User: The target is a PqqD family protein from Halobacteriovorax.

Target sequence: MFIKRGHYNKERTTDRSNPILNNPEGKSFQVTYMSAFIWEALDGETSINEISQKIEETSKVDKPELSNIVESIVHQLRDVGLVGRIG

Starting nanobody, numbered sequentially along the chain: QVQLVESGGGLVQPGGSLRLSCAASGITIKYYTVGWYRQAPGKQRELVARSTVGGRLNYADSVKGRFTISRDNDKSTVYLQMNSLKPEDTAVYYCNIRRMGIFSDGIYESWGQGTQVTVSS

Folding the sequences together gives this model.
Amino acid sequence: MFIKRGHYNKERTTDRSNPILNNPEGKSFQVTYMSAFIWEALDGETSINEISQKIEETSKVDKPELSNIVESIVHQLRDVGLVGRIG
Amino acid sequence: QVQLVESGGGLVQPGGSLRLSCAASGITIKYYTVGWYRQAPGKQRELVARSTVGGRLNYADSVKGRFTISRDNDKSTVYLQMNSLKPEDTAVYYCNIRRMGIFSDGIYESWGQGTQVTVSS
């Protein structure tokens, strides 16, 4: 299971800019809207499959590719300290 | 950090076969769309074969039924099996990987240095 780390930087995010997330070490990352959505959904209880289903309801991406894309984004977020692993 | 190294090119007679390999270092290719492109002298680089992150395969019309892309995620290696080779397949073949990145500046993409394939009598 995965859980988001850090926080959403509302002070630096404008309506016309991509979201800015700060990791626990204070680094700022301007991420895609999809990456921020996935990050917000990672609460330690919601699976990658469940996140993929939520995105599928709002997009036309085939489910197998979407799960792989979501998994890739989760690993990339983890590499920069925005996601941790539980268990 | 990511380095792609192609191998397996060479000189072959028409009707022959070659198997290209592309070793990716520093990453797992599981989360990437992988592909082979080629460029003949004086021509633009063109797609030959692609394997998407979900496993969907795409081939150029000129190679359908003759070429097969595959990958081994455990070895971080992409392959191109080329059968029934023709002189018009002569080109430098490049390995490509790409994925959706998390940052707002777009797609992460990397290219190999290329391997020469020459099909001649």

Advisor: All structures and outcomes here come from computation, and none is measured experimentally.

User: What happens with valine in place of the binder's Met100 and serine in place of Gly101, both in CDR3?

Advisor: The modelled interface improves, and this becomes the working design. Val100 keeps methionine's backbone hydrogen bond to target Gln76 and adds packing against Ile69 and Ile73, a hydrophobic helix surface that plausibly suits a compact side chain. Position 101 makes only glancing contact either way. The binder also shifts, so its Lys30 and Tyr31 trade target Glu71 for Asp79.

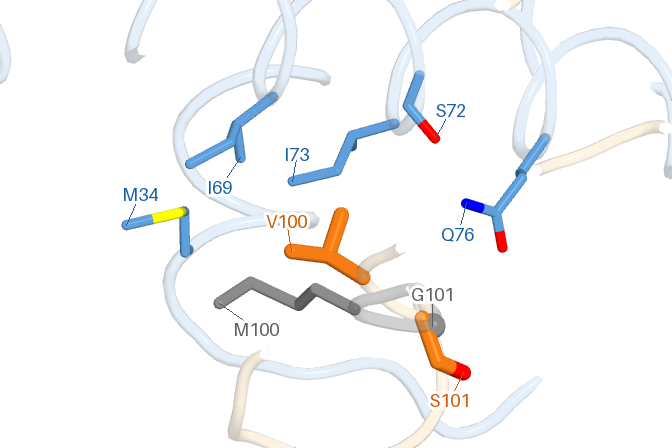
Valine in place of Met100 and serine in place of Gly101 near target Ile69, Ile73 and Gln76, with old side chains gray, new ones orange and target residues blue. Dashes in these pictures mark polar contacts in a single prediction; the text follows the consensus of the predictions, so the two can differ.

User: In CDR2, what about arginine in place of Gly54 and isoleucine in place of Arg56?

Advisor: This candidate scores below the working design. Arg54 rests against target Glu71, which glycine only brushed, but Ile56 cannot replace arginine's salt bridge to Glu71 or hydrogen bond to Asn68. Binder Lys30 also loses its salt bridge to Asp79, so the added packing probably fails to repay the polar losses.

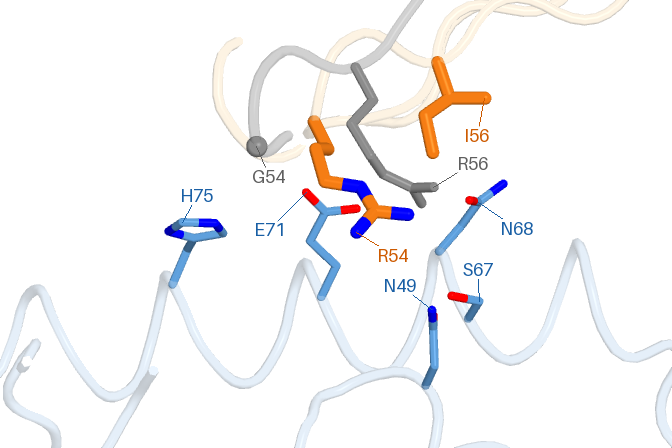
Arginine in place of Gly54 and isoleucine in place of Arg56, with target Asn68, Glu71 and His75.

User: And isoleucine in place of Thr33 in CDR1, with proline in place of Asp105 in CDR3?

Advisor: Computed binding goes up, and both mutations are carried forward. The larger Ile33 packs against target Asn68, which threonine hardly reached. Position 105 still just grazes Thr32, though proline may stiffen the loop. Either change could be responsible.

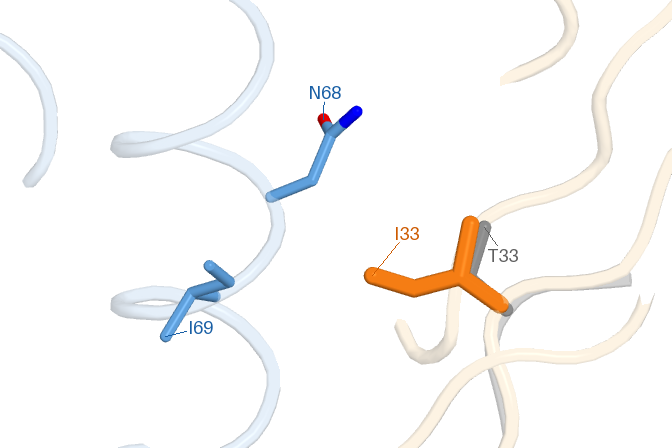
Isoleucine in place of Thr33, beside target Asn68 and Ile69.

User: How about arginine in place of Ser101 and proline in place of Ser104?

Advisor: The pair is computed to be strongly unfavorable, and no reliable pose emerges. Both serines only skim the target near Thr32. Arginine may crowd that area, or proline may distort CDR3, but the contacts cannot settle it.

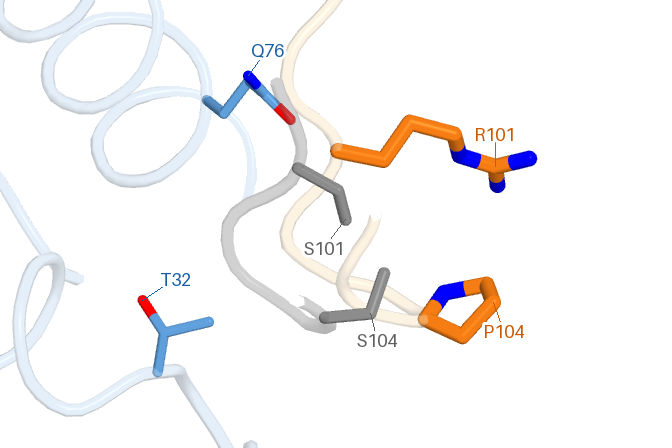
Arginine in place of Ser101 and proline in place of Ser104, with target Thr32 and Gln76.

User: What of phenylalanine in place of Tyr31 and isoleucine in place of Val100?

Advisor: Computed binding goes down. Phe31 still packs against target Gln76 and Asp79 and adds His75, but lacks the hydroxyl that hydrogen-bonded to Asp79. Ile100 keeps valine's contacts. The missing bond is a plausible cost, although the extra bulk at 100 may matter too.

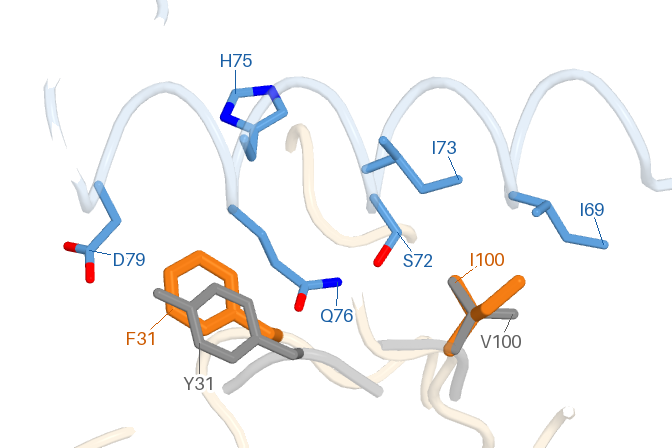
Phenylalanine in place of Tyr31 and isoleucine in place of Val100, with target Ile69, Ile73, Gln76 and Asp79.

User: Suppose CDR3 has serine in place of Arg98 and leucine in place of Phe103.

Advisor: The modelled interface deteriorates sharply. Serine gives up the salt bridge to target Glu65, and leucine reaches only Phe29, where the aromatic ring also covered Val31. The binder shifts, and its Lys30 and Tyr31 lose their hold on Asp79. Weakening two anchors at once probably explains the drop.

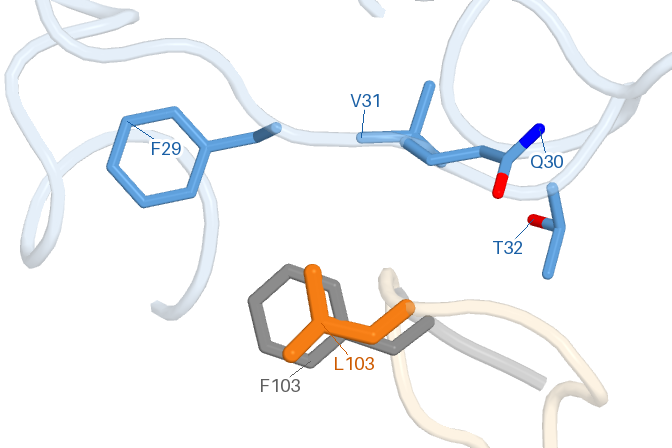
Leucine in place of Phe103, beside target Phe29 and Val31.

User: What about phenylalanine in place of both Tyr32 in CDR1 and Arg99 in CDR3?

Advisor: The candidate scores about level with the working design, which stays as it is. Neither original residue has a lasting target contact, and of the replacements only Phe99 brushes Gln76. Binder Tyr31 gains a backbone hydrogen bond to Ser72, without evident benefit.

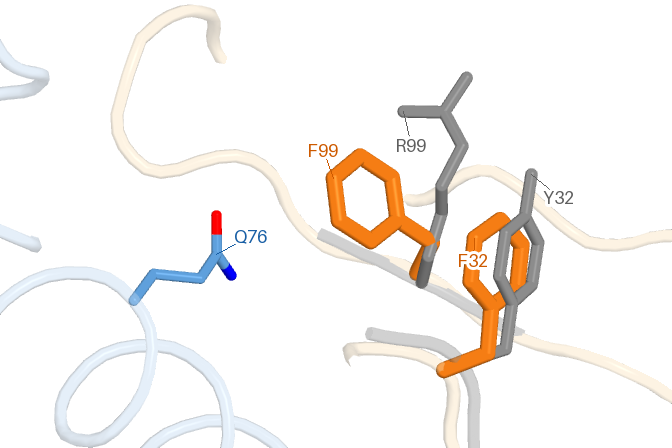
Phenylalanine in place of Tyr32 and Arg99, with target Gln76.

User: In CDR1, how do serine in place of Thr28 and phenylalanine in place of Ile29 fare?

Advisor: They are favored by the calculation and join the working design. Neither position holds a steady contact with the target before or after, so contacts do not explain the gain. An effect on the loop's shape is possible.

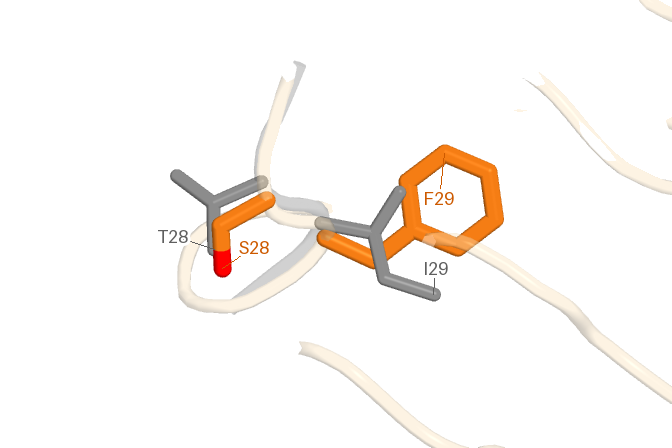
Serine in place of Thr28 and phenylalanine in place of Ile29, with no target residue near enough to draw.

User: And tyrosine in place of Val100, with glutamine in place of Ser101?

Advisor: Computed binding goes down steeply. Tyr100 hydrogen-bonds to target Glu65 and lies against Ile69 and Ser72, but loses valine's packing on Ile73. Gln101 remains peripheral, while binder Ile102 loses its backbone hydrogen bond to Gln76. The ring may be too large to let the loop seat properly.

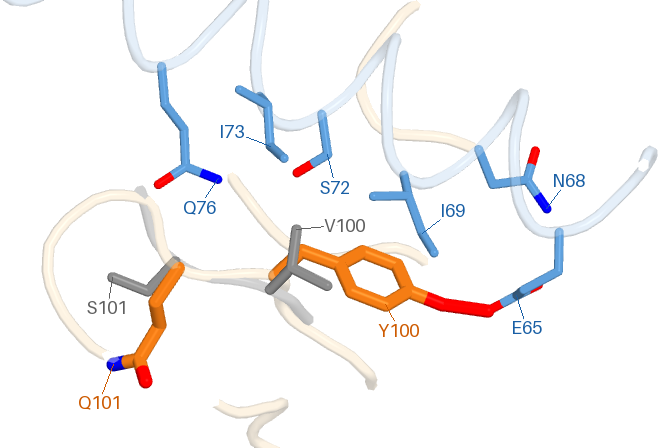
Tyrosine in place of Val100 and glutamine in place of Ser101, with target Glu65, Ile69, Ile73 and Gln76.

User: What follows from arginine in place of Lys30 and serine in place of Gly54?

Advisor: This pair scores below the working design. Despite keeping the charge, Arg30 loses the salt bridge to target Asp79. Ser54 loses the backbone hydrogen bond that glycine now makes to Glu71, perhaps because a side chain hinders that close approach. Binder Phe103 also slips off Val31.

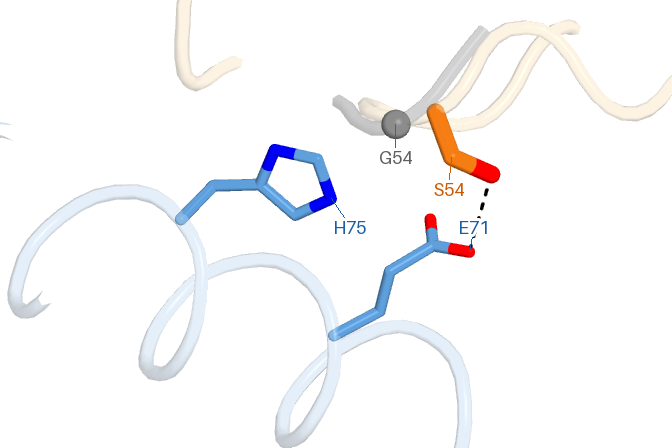
Serine in place of Gly54, near target Glu71 and His75.

User: How about lysine in place of both Arg50 in CDR2 and Phe103 in CDR3?

Advisor: The calculation disfavors it. Lys50 preserves the salt bridge to target Glu65, but Lys103 makes only fleeting contacts where phenylalanine packed against Phe29 and Val31. Putting a charge at that hydrophobic patch is the likelier cost.

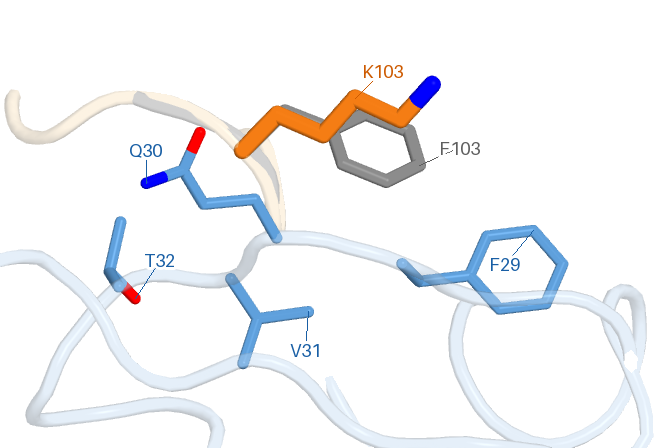
Lysine in place of Phe103, beside target Phe29, Gln30, Val31 and Thr32.

User: And isoleucine in place of Val100, this time with threonine in place of Ser104?

Advisor: The modelled interface deteriorates, with no telling change in contacts. Ile100 meets target Ile69, Ile73 and Gln76 as valine does, and Thr104, like serine, skims Thr32. Both candidates containing Ile100 fall short, which hints at a tight fit, though neither isolates that mutation.

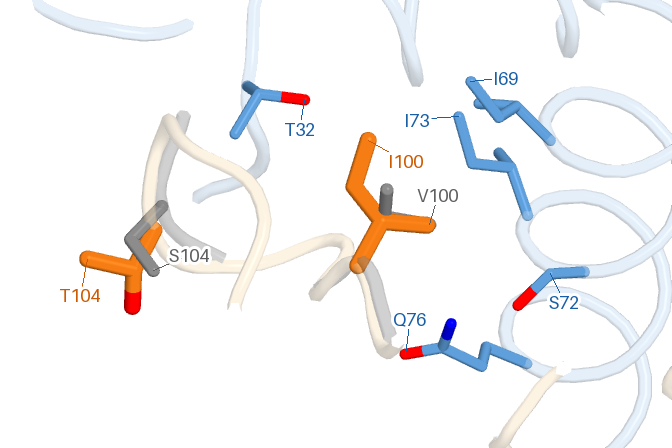
Isoleucine in place of Val100 and threonine in place of Ser104, with target Thr32, Ile69, Ile73 and Gln76.

User: What about aspartate in place of Gly54 and threonine in place of Ile102?

Advisor: That candidate scores far below the working design. Ile102 nestles among target Ser35, Ile73, Gln76 and Leu77. The smaller, polar threonine hydrogen-bonds to Ser35 but loses the packing on Ile73 and Leu77. Asp54 gives up the backbone bond to Glu71, whose charge may repel it. The pose shifts too, taking binder Lys30 and Tyr31 away from Asp79.

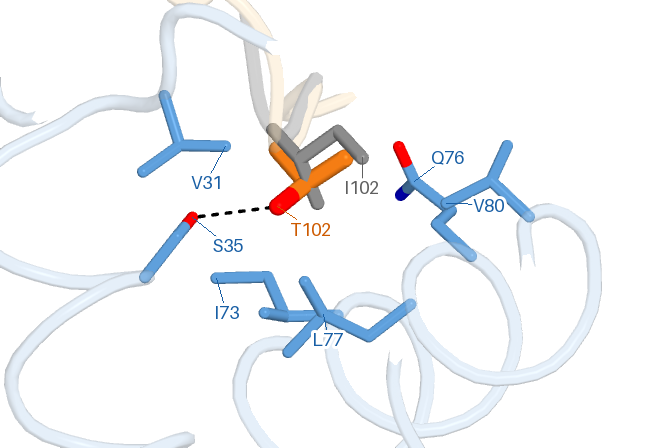
Threonine in place of Ile102, among target Ser35, Ile73, Gln76 and Leu77.

User: Suppose there is arginine in place of Tyr31 and glutamate in place of Ile102.

Advisor: These are heavily disfavored by the calculation, which finds no dependable pose. Arginine removes the ring that lay against target Gln76 and Asp79, while glutamate would bury a charge beside Ile73 and Leu77. Either could plausibly unsettle the complex.

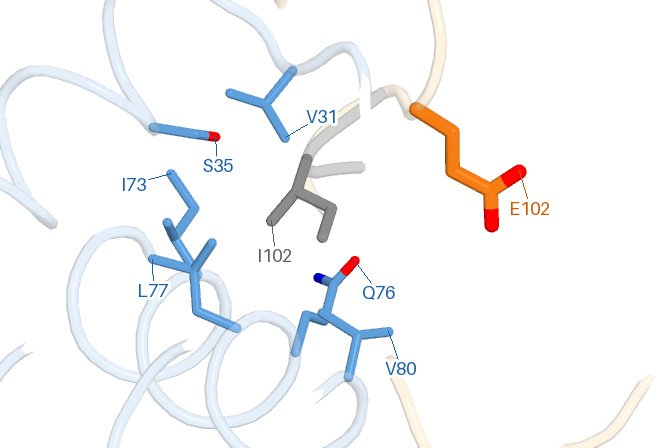
Glutamate in place of Ile102, overlaid on the working design's pose near target Ile73, Gln76 and Leu77.

User: What happens on going back to methionine in place of Val100 and glycine in place of Ser101?

Advisor: Computed binding goes down markedly. Met100 retains valine's contacts and even reaches target Met34, while position 101 stays marginal, so lost contacts are not the explanation. Valine and serine may hold the loop in shape better than the more flexible methionine and glycine.

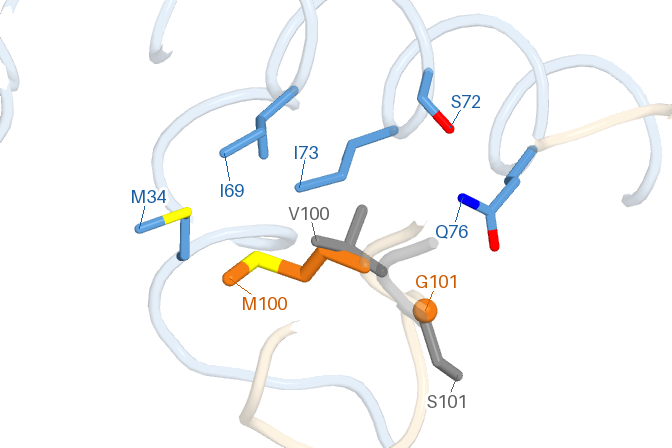
Methionine in place of Val100 and glycine in place of Ser101, with target Met34, Ile69, Ile73 and Gln76.

User: And serine in place of Gly54, with tyrosine in place of Ile102?

Advisor: The combination is computed to be highly unfavorable and yields no trustworthy pose. Tyrosine is probably too bulky for isoleucine's niche by target Ile73 and Leu77. Ser54 may contribute, since it lost the Glu71 bond in an earlier candidate.

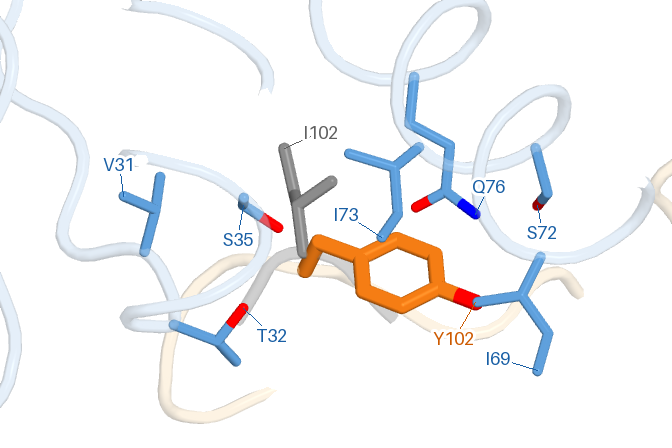
Tyrosine in place of Ile102, with target Thr32, Ser35, Ile73 and Gln76.

User: What about glutamate in place of Ser104 and leucine in place of Ile107, in CDR3?

Advisor: Computed binding is essentially unchanged, and the working design is retained. Glu104 grazes target Thr32 just as serine does. Leu107 loses isoleucine's packing on Ile69, which suggests that this contact is a minor one.

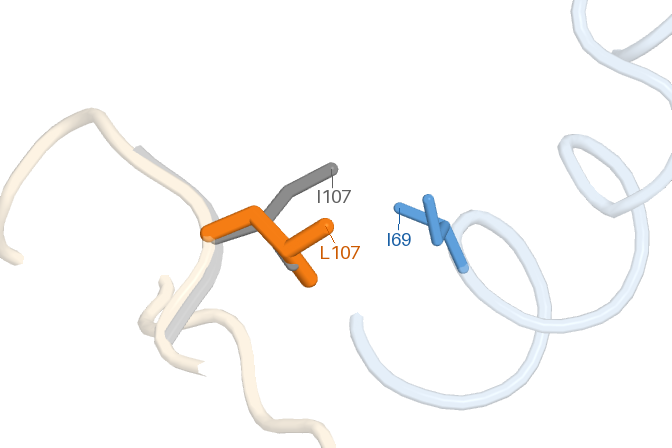
Leucine in place of Ile107, near target Ile69.

User: Which design is best overall, and what does this target want from a binder?

Advisor: The best is the working design with Ser28, Phe29, Ile33, Val100, Ser101 and Pro105. It scores far above the starting nanobody, and its interface is confidently predicted.

Final sequence: QVQLVESGGGLVQPGGSLRLSCAASGISFKYYIVGWYRQAPGKQRELVARSTVGGRLNYADSVKGRFTISRDNDKSTVYLQMNSLKPEDTAVYYCNIRRVSIFSPGIYESWGQGTQVTVSS

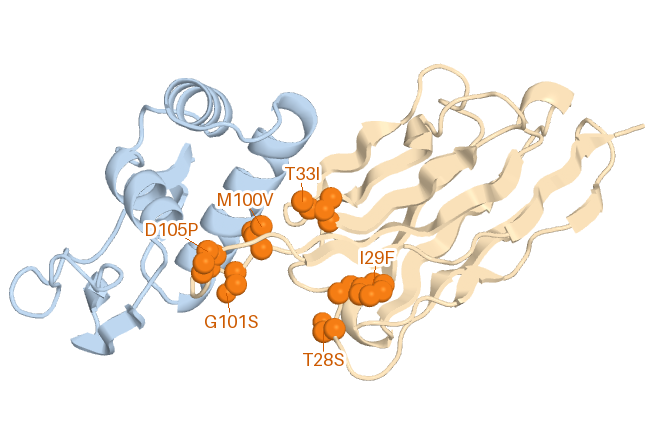
The whole final complex, with the target pale blue, the binder pale orange and side chains that differ from the start as orange spheres.

The predictions favor a closely fitted hydrophobic CDR3: compact valine at 100 against target Ile69 and Ile73, isoleucine at 102 against Ile73 and Leu77, and an aromatic ring at 103 over Phe29 and Val31. Backbone hydrogen bonds to target Thr32 and Gln76 secure this loop, and binder Ile33 adds packing on Asn68.

Around that core, they favor partners for the target's acidic residues: Lys30 and the Tyr31 hydroxyl for Asp79, positive side chains at 50 and 98 for Glu65, and glycine at 54 for a backbone bond to Glu71. Binder positions 32, 99 and 107 appear more tolerant.

The calculations argue against larger residues at 100, polar, charged or bulky ones at 102, losing the ring at 103, and adding a side chain at 54. Because the mutations come in pairs, these preferences for individual positions remain inferences.